Q: Which surface of the target does the binder cover?

A: The target is the divalent-cation tolerance protein CutA from Paracoccaceae. The binder, a nanobody, covers a helical patch, neighbouring loops, and strands bearing aromatic and acidic side chains. All structures and binding outcomes here are computed, not measured.

Q: The target sequence is: MILRLLTYLSSPEAARALATALLDARLIACANIGPAVESHYTWDGARQVDAETQLWLKTRTDLRDRVMAEITRLHPYEVPLIAADEIDVNADYAAWVSDQTR

The starting nanobody is: EVQLQASGGGFVQPGGSLRLSCAASGAISKIYAMGWFRQAPGKEREFVSAIQVILVETHYYADSVKGRFTISRDNSKNTVYLQMNSLRAEDTATYYCAWVRKRFPNHYETYWGQGTQVTVSS

Predicted starting complex, target first:
Amino acid sequence: MILRLLTYLSSPEAARALATALLDARLIACANIGPAVESHYTWDGARQVDAETQLWLKTRTDLRDRVMAEITRLHPYEVPLIAADEIDVNADYAAWVSDQTR
Amino acid sequence: EVQLQASGGGFVQPGGSLRLSCAASGAISKIYAMGWFRQAPGKEREFVSAIQVILVETHYYADSVKGRFTISRDNSKNTVYLQMNSLRAEDTATYYCAWVRKRFPNHYETYWGQGTQVTVSS
Repeated sequence: MILRLLTYLSSPEAARALATALLDARLIACANIGPAVESHYTWDGARQVDAETQLWLKTRTDLRDRVMAEITRLHPYEVPLIAADEIDVNADYAAWVSDQTR
Repeated sequence: EVQLQASGGGFVQPGGSLRLSCAASGAISKIYAMGWFRQAPGKEREFVSAIQVILVETHYYADSVKGRFTISRDNSKNTVYLQMNSLRAEDTATYYCAWVRKRFPNHYETYWGQGTQVTVSS
């Protein structure tokens, strides 16, 4: 079992920068920078449509609080989504995740 | 609440140098960028320089000041600096520091400091 995290950034460059910082700190094993998405929401009573870049992260389950704190600290937004779920994966991948986050 | 204190202005001859500083105090929230704007009498406030401080540090300069002005910061003191070299009469203005929060993808909030006067005259 490993931890998977999801956050969004305003550009692929920002997603790469966040992923690089977390990899260098050995807080994650892998980052997947996903496609641009349309984010629809209401802000100050007005409907917004913005492009965002999806970012998936994989790490150890026991690093949850540390990784979420570091994402919060580094994230350009004051109000970012930082979602996390535990997922079952093949054993070799889980071992690799443990090795990369030592 | 963040309070911004700009200082370092003064009178200087053309070709001279000044260093402006802007210190933040109070309840400090996440800061996305810090920068300098200036306003001459009867003119609109114009961009001078900025430093993006979150994730990847990036320095920005208006064309009119490139090569003469340098923006920098001291992270331990929540302070941003503007080193102004080779000053010209047209640099005369009130200089304002600004700190920027990025609330959400395209939503920014700017805090302004009180201005500091820079006068370049022979």

How do they meet?

A: With each chain numbered sequentially, not by an antibody scheme, binder CDR1 (around 30–32) lies by target P76 and E78. CDR2 (54–56) faces the helices, and CDR3 (101–109) runs from target E78 to Y41, W43 and D50.

Q: Take K30→H + Y32→M + L55→M + P105→E. Binder K30 hydrogen-bonds to the backbone of target T72, H75 and Y77. Y32 touches target P76, L55 the helices, and P105 target D50, E52 and Y77. Does the modelled variant hold on as well?

A: No, far less well, and no reliable pose emerges. Glutamate beside the target's acids may be repelled, but the edits cannot be separated.

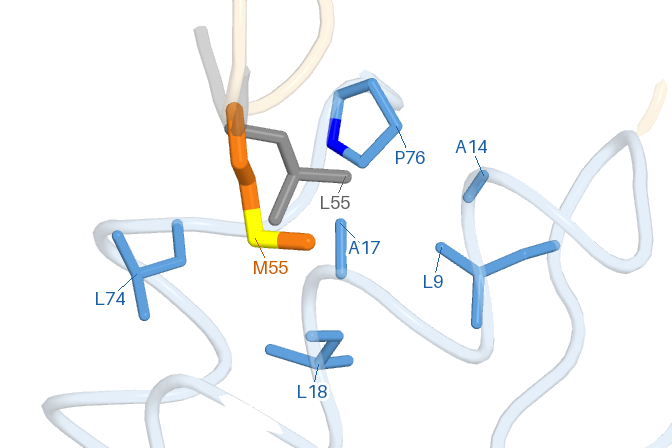
L55→M near target A14, A17, L18 and L74, with the old side chain gray, the new one orange and the target blue. These views use one predicted model apiece and draw its polar contacts as dashes; the text counts only contacts that most of the models share.

Q: Binder L55 nestles against target A14, A17, L18, L74 and P76. What consequence does L55→P have?

A: Predicted binding weakens. Proline reaches only A17, probably being too short to fill this hydrophobic patch.

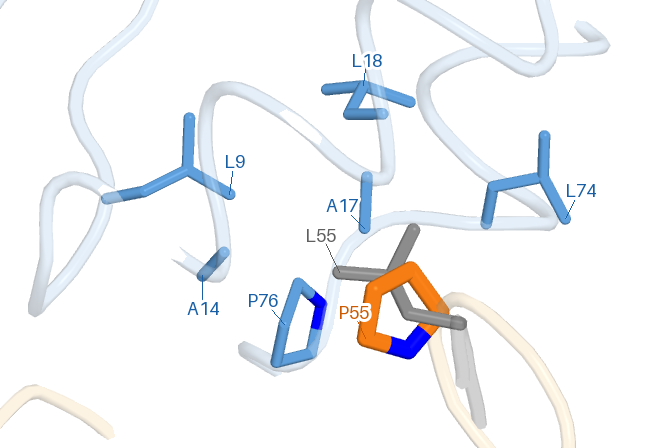
L55→P near target A14, A17, L18 and P76.

Q: Binder Y32 touches target P76, F104 lies on Y41, W43 and V79, and P105 and N106 meet D50. After Y32→T + F104→K + P105→T + N106→S, does predicted binding go down?

A: Yes, sharply, with no trustworthy pose. Losing aromatic rings and a rigid proline together may unsettle the interface.

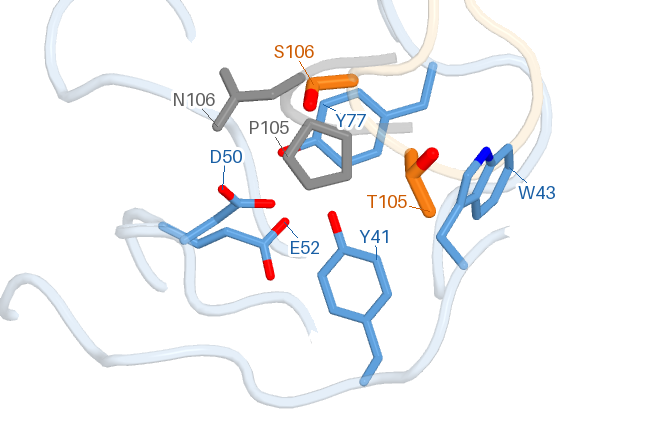
P105→T + N106→S overlaid on the starting pose, near target Y41, D50 and E52.

Q: Binder K30 bonds to target backbone, and F104 covers target Y41, W43 and V79. Does K30→R + F104→Y tighten or loosen the modelled complex?

A: It tightens it, and this becomes the best design so far. R30 gives up the backbone bonds and merely grazes E78, while Y104 keeps Y41 and W43 and trades V79 for Y77. The aromatic packing may help, though neither edit is tested alone.

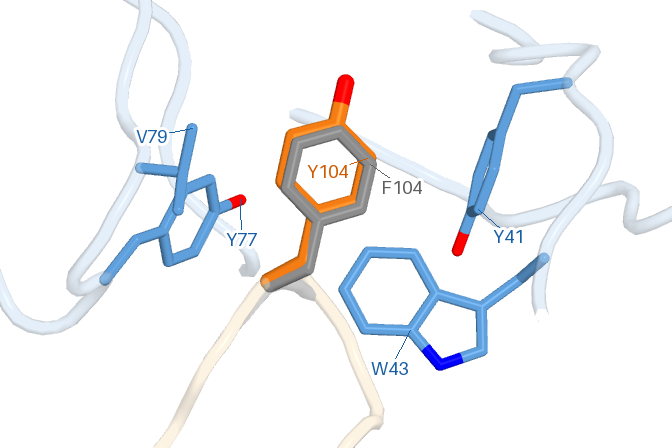
F104→Y among target Y41, W43, Y77 and V79.

Q: Binder R101 forms a salt bridge with target E78. H107 hydrogen-bonds to target Y41 and rests against W43 and Q48. How does R101→K + H107→Y rank against the best design so far?

A: Far below it in predicted binding, without a dependable pose. Lysine keeps the charge and tyrosine keeps a ring, so exact shape may matter at one or both positions.

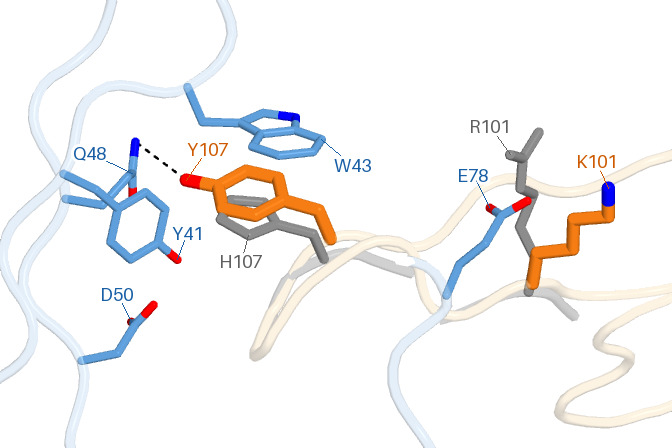
R101→K + H107→Y near target Y41, W43, Q48 and E78.

Q: Binder K102 hydrogen-bonds to target S10 and the E78 backbone, and Y104 sits among the target's aromatics. With K102→R + Y104→N, does the model hold on as well?

A: No, less well. R102 keeps those bonds and adds P76. N104 hydrogen-bonds to Y41 but leaves Y77, while binder R103 loses its backbone bond to E78 and H107 its bond to Y41. The missing ring is the likelier cause.

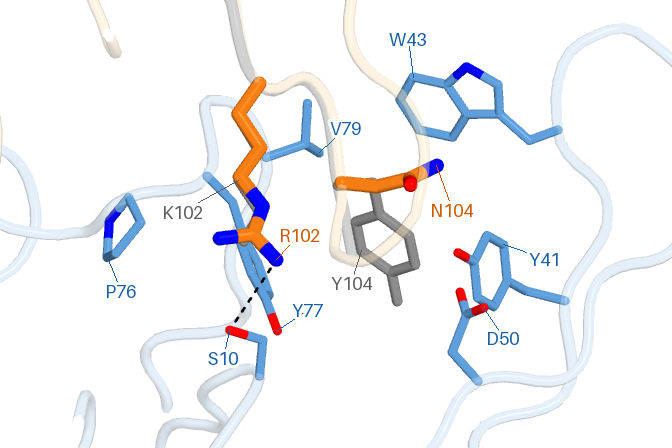
K102→R + Y104→N near target S10, Y41, W43 and Y77.

Q: Binder I54 touches target P76, and Y104 touches Y41, W43 and Y77. What follows from I54→F + Y104→F?

A: Predicted binding becomes much weaker. F54 still meets P76, F104 loses Y77, and packing around E78 shifts. These modest changes do not explain so large a drop.

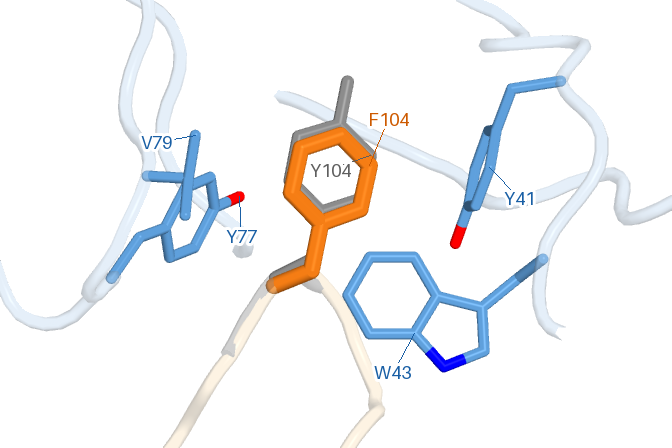
Y104→F among target Y41, W43, Y77 and V79.

Q: Binder R101 and R103 both form salt bridges with target E78. After R101→I + R103→V, does computed binding fall?

A: Yes, steeply, and the pose is uncertain. Neither new side chain can pair with a carboxylate, which probably deprives E78 of its charge partners.

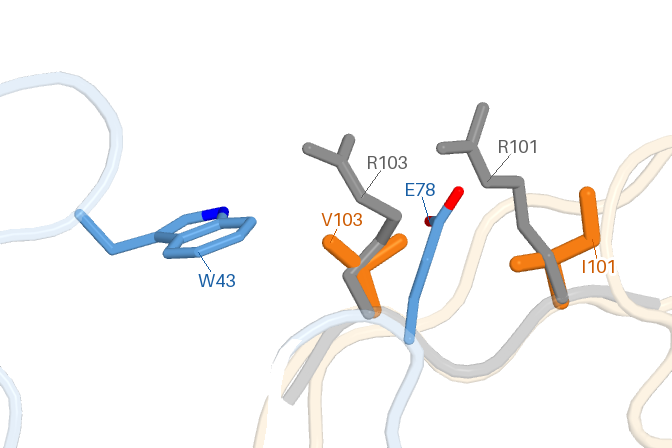
R101→I + R103→V near target W43 and E78.

Q: Binder R103 pairs with target E78 and leans on W43, while H107 meets Y41, W43 and Q48. Does R103→K + H107→W tighten or loosen the model?

A: It loosens it. K103 keeps the backbone bonds to E78 and V79 but loses the salt bridge. W107 lies against W43 and D44, away from Y41 and Q48. Either loss could contribute.

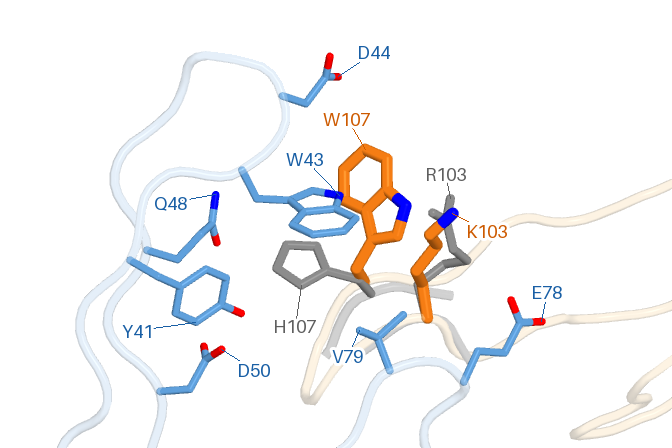
R103→K + H107→W near target Y41, W43, D44 and E78.

Q: Binder R30 grazes target E78, Y32 and I54 touch P76, and P105 lies by D50 and E52. Where does R30→Y + Y32→F + I54→D + P105→E rank?

A: Far below the best design so far in predicted binding, with no credible pose. Removing a positive charge and adding negative ones plausibly suits this acidic site poorly.

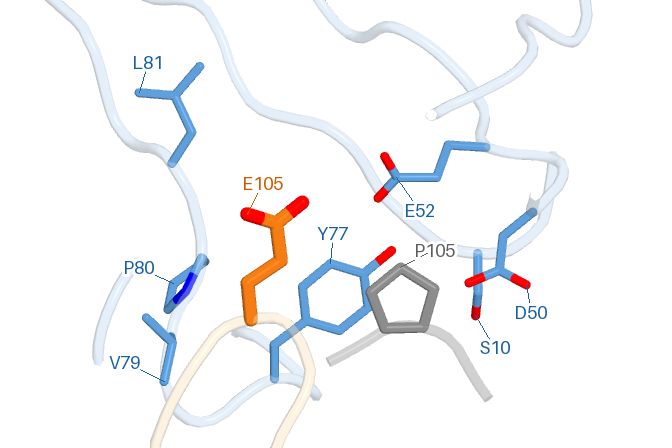
P105→E overlaid on the earlier pose, near target D50, E52 and Y77.

Q: Binder N106 hydrogen-bonds to target D50. Is N106→I predicted to hold on as well?

A: No, far less well, and no pose can be trusted. Isoleucine's side chain cannot donate a hydrogen bond, which suggests that D50 needs a polar partner here.

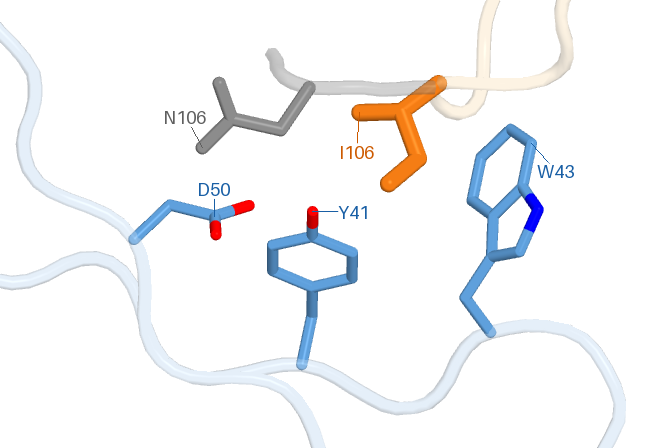
N106→I overlaid on the earlier pose, near target Y41, W43 and D50.

Q: Binder R101 pairs with target E78. P105 touches target D50, E52 and Y77, and its backbone bonds to Y41. What does R101→E + P105→S do?

A: Predicted binding weakens greatly. E101 has no lasting contact, and S105 bonds to D50 while binder N106 loses it. Binder R30 and L55 gain contacts with target R73 and L74, respectively. Charge repulsion and a floppier loop could both be responsible.

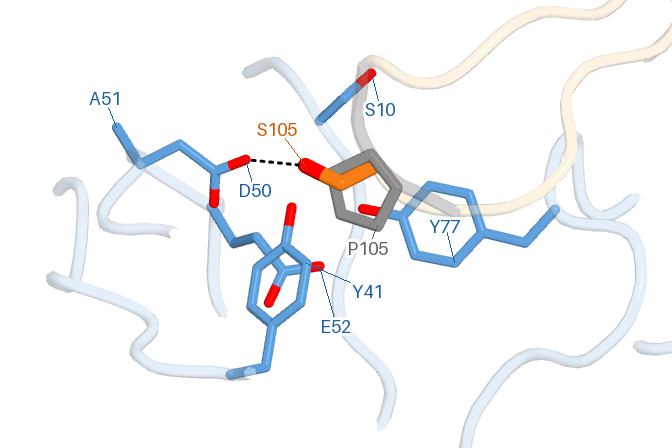
P105→S near target Y41, D50, E52 and Y77.

Q: Binder K102 bonds to target S10, and P105 rests on D50, E52 and Y77. After K102→F + P105→R, does modelled binding drop?

A: Yes, a long way, leaving no reliable pose. Phenylalanine cannot make the S10 bond, and arginine may be too bulky despite its complementary charge.

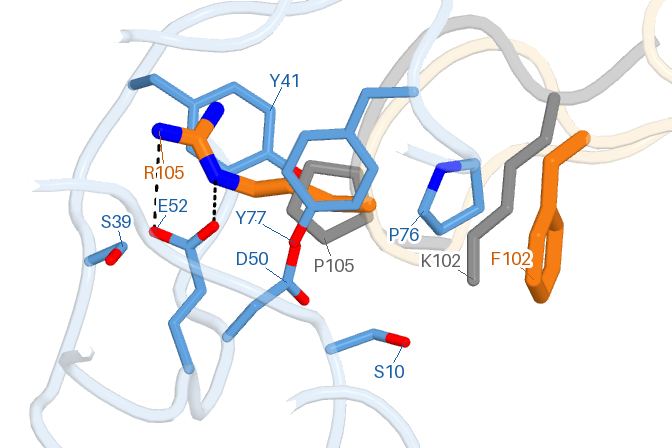
K102→F + P105→R near target S10, D50, E52 and Y77.

Q: Binder V56 only brushes target E13 and A17. Does V56→I tighten or loosen the computed complex?

A: It tightens it, and the edit joins the best design so far. I56 settles against E13, A14 and A17, its extra carbon probably closing a gap beside the helix.

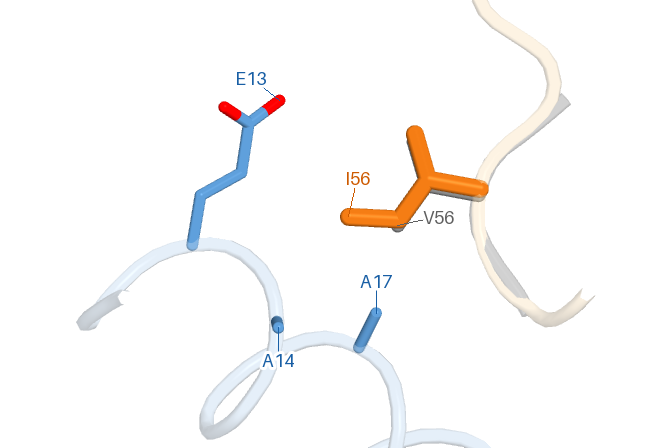
V56→I beside target E13, A14 and A17.

Q: Binder R103 touches target W43, forms a salt bridge with E78, and bonds backbone to backbone with E78 and V79. How does R103→V alone rank?

A: Below the best design so far in predicted binding. Valine retains W43 and the backbone bonds, so the lost salt bridge is the likely cost.

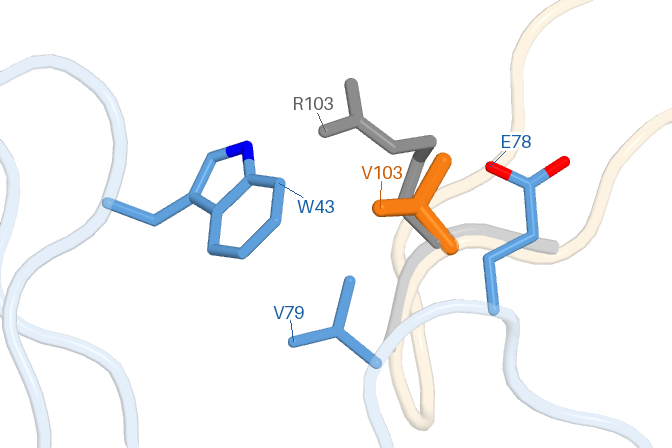
R103→V near target W43, E78 and V79.

Q: Binder I56 lies on the helix, Y104 and H107 on target Y41 and W43, and P105 by D50 and E52. With I56→M + Y104→Q + P105→M + H107→W, does the model hold on as well?

A: No, far less well. M56 skims the helix, Q104 keeps only W43, and M105 touches only Y41. W107 packs without histidine's hydrogen bonds, and binder N106 loses its bond to D50. The damage is probably cumulative.

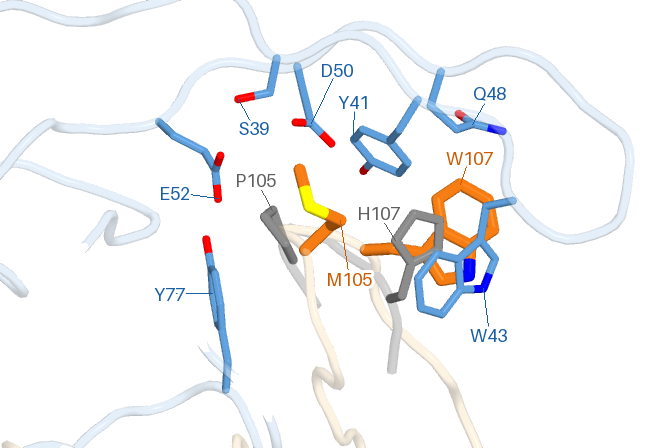
P105→M + H107→W near target Y41, W43, Q48 and D50.

Q: Binder I54 touches target L74 and P76, K102 bonds to S10, R103 pairs with E78, and E109 has no stable contact. What is the effect of I54→K + K102→R + R103→V + E109→Y?

A: Predicted binding strengthens, and all these edits enter the best design so far. K54 hydrogen-bonds to the backbone of target R73, Y109 bonds to W43, and R102 preserves lysine's contacts. V103 gives up the salt bridge, and binder I56 loses A14. Since R103→V alone is unfavorable, the other edits apparently compensate, perhaps through the new bonds.

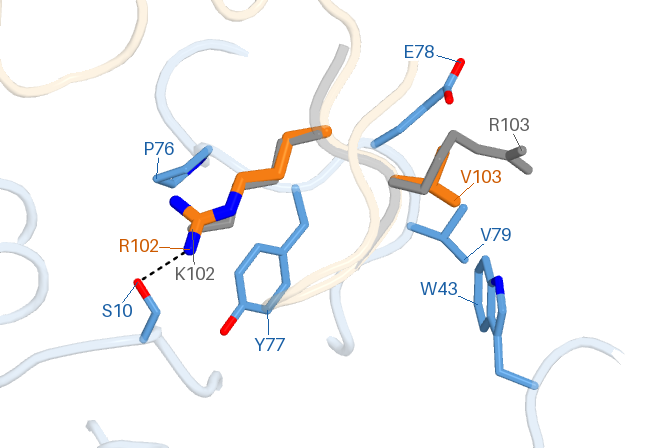
K102→R + R103→V near target S10, W43, Y77 and E78.

Q: Binder L55 fills the helical patch, R102 bonds to target S10, Y104 meets the aromatics, and P105 lies by D50 and E52. After L55→F + R102→I + Y104→F + P105→D, does predicted binding go down?

A: Yes, greatly. F55 gains L74 but loses A14 and P76, I102 loses S10, and F104 keeps tyrosine's contacts. D105 bonds to Y41 but sits close to D50 and E52, so repulsion is a likely contributor.

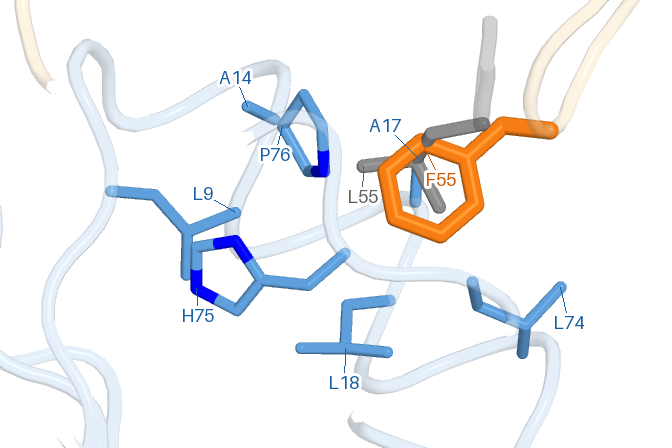
L55→F near target A14, A17, L18 and L74.

Q: Binder I28, in CDR1, makes no lasting target contact. Does I28→T tighten or loosen the model?

A: Neither; it is about unchanged, and the edit is not kept. Threonine also stays clear of the target, which probably explains this.

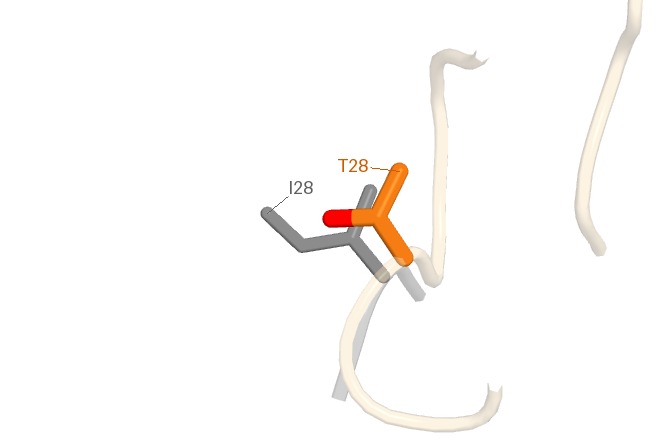
I28→T, with no target residue close enough to draw.

Q: Which design is best overall?

A: The one carrying K30→R + I54→K + V56→I + K102→R + R103→V + F104→Y + E109→Y. Its predicted binding is far better than the start's, though confidence in the interface is moderate.

Its sequence is: EVQLQASGGGFVQPGGSLRLSCAASGAISRIYAMGWFRQAPGKEREFVSAIQVKLIETHYYADSVKGRFTISRDNSKNTVYLQMNSLRAEDTATYYCAWVRRVYPNHYYTYWGQGTQVTVSS

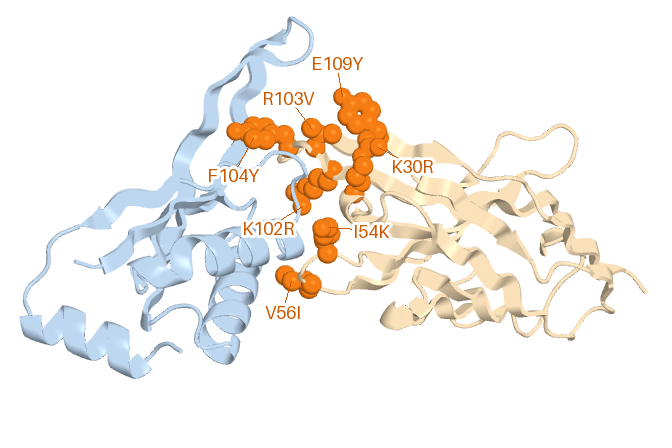
The final complex, with the target pale blue, the binder pale orange and side chains changed from the start as orange spheres.

Q: What does this target want from a binder?

A: The predictions favor positive charge near target E78, supplied by binder R30 and R101, and backbone pairing with E78 and V79 through binder 102 and 103. Lysine or arginine at 102 reaches target S10. Around target Y41 and W43, they favor tyrosine at 104 and histidine at 107, and beside D50, compact P105 and polar N106. The helices suit aliphatic L55 and I56. Binder K54 and Y109 add hydrogen bonds, though their individual value is unresolved.

The predictions disfavor proline at 55, isoleucine at 106, and removing the charge at 103 with no other change. Acids facing target D50, E52 or E78, and replacements of binder R101, P105 or H107, also look best avoided, although that evidence comes only from combined edits.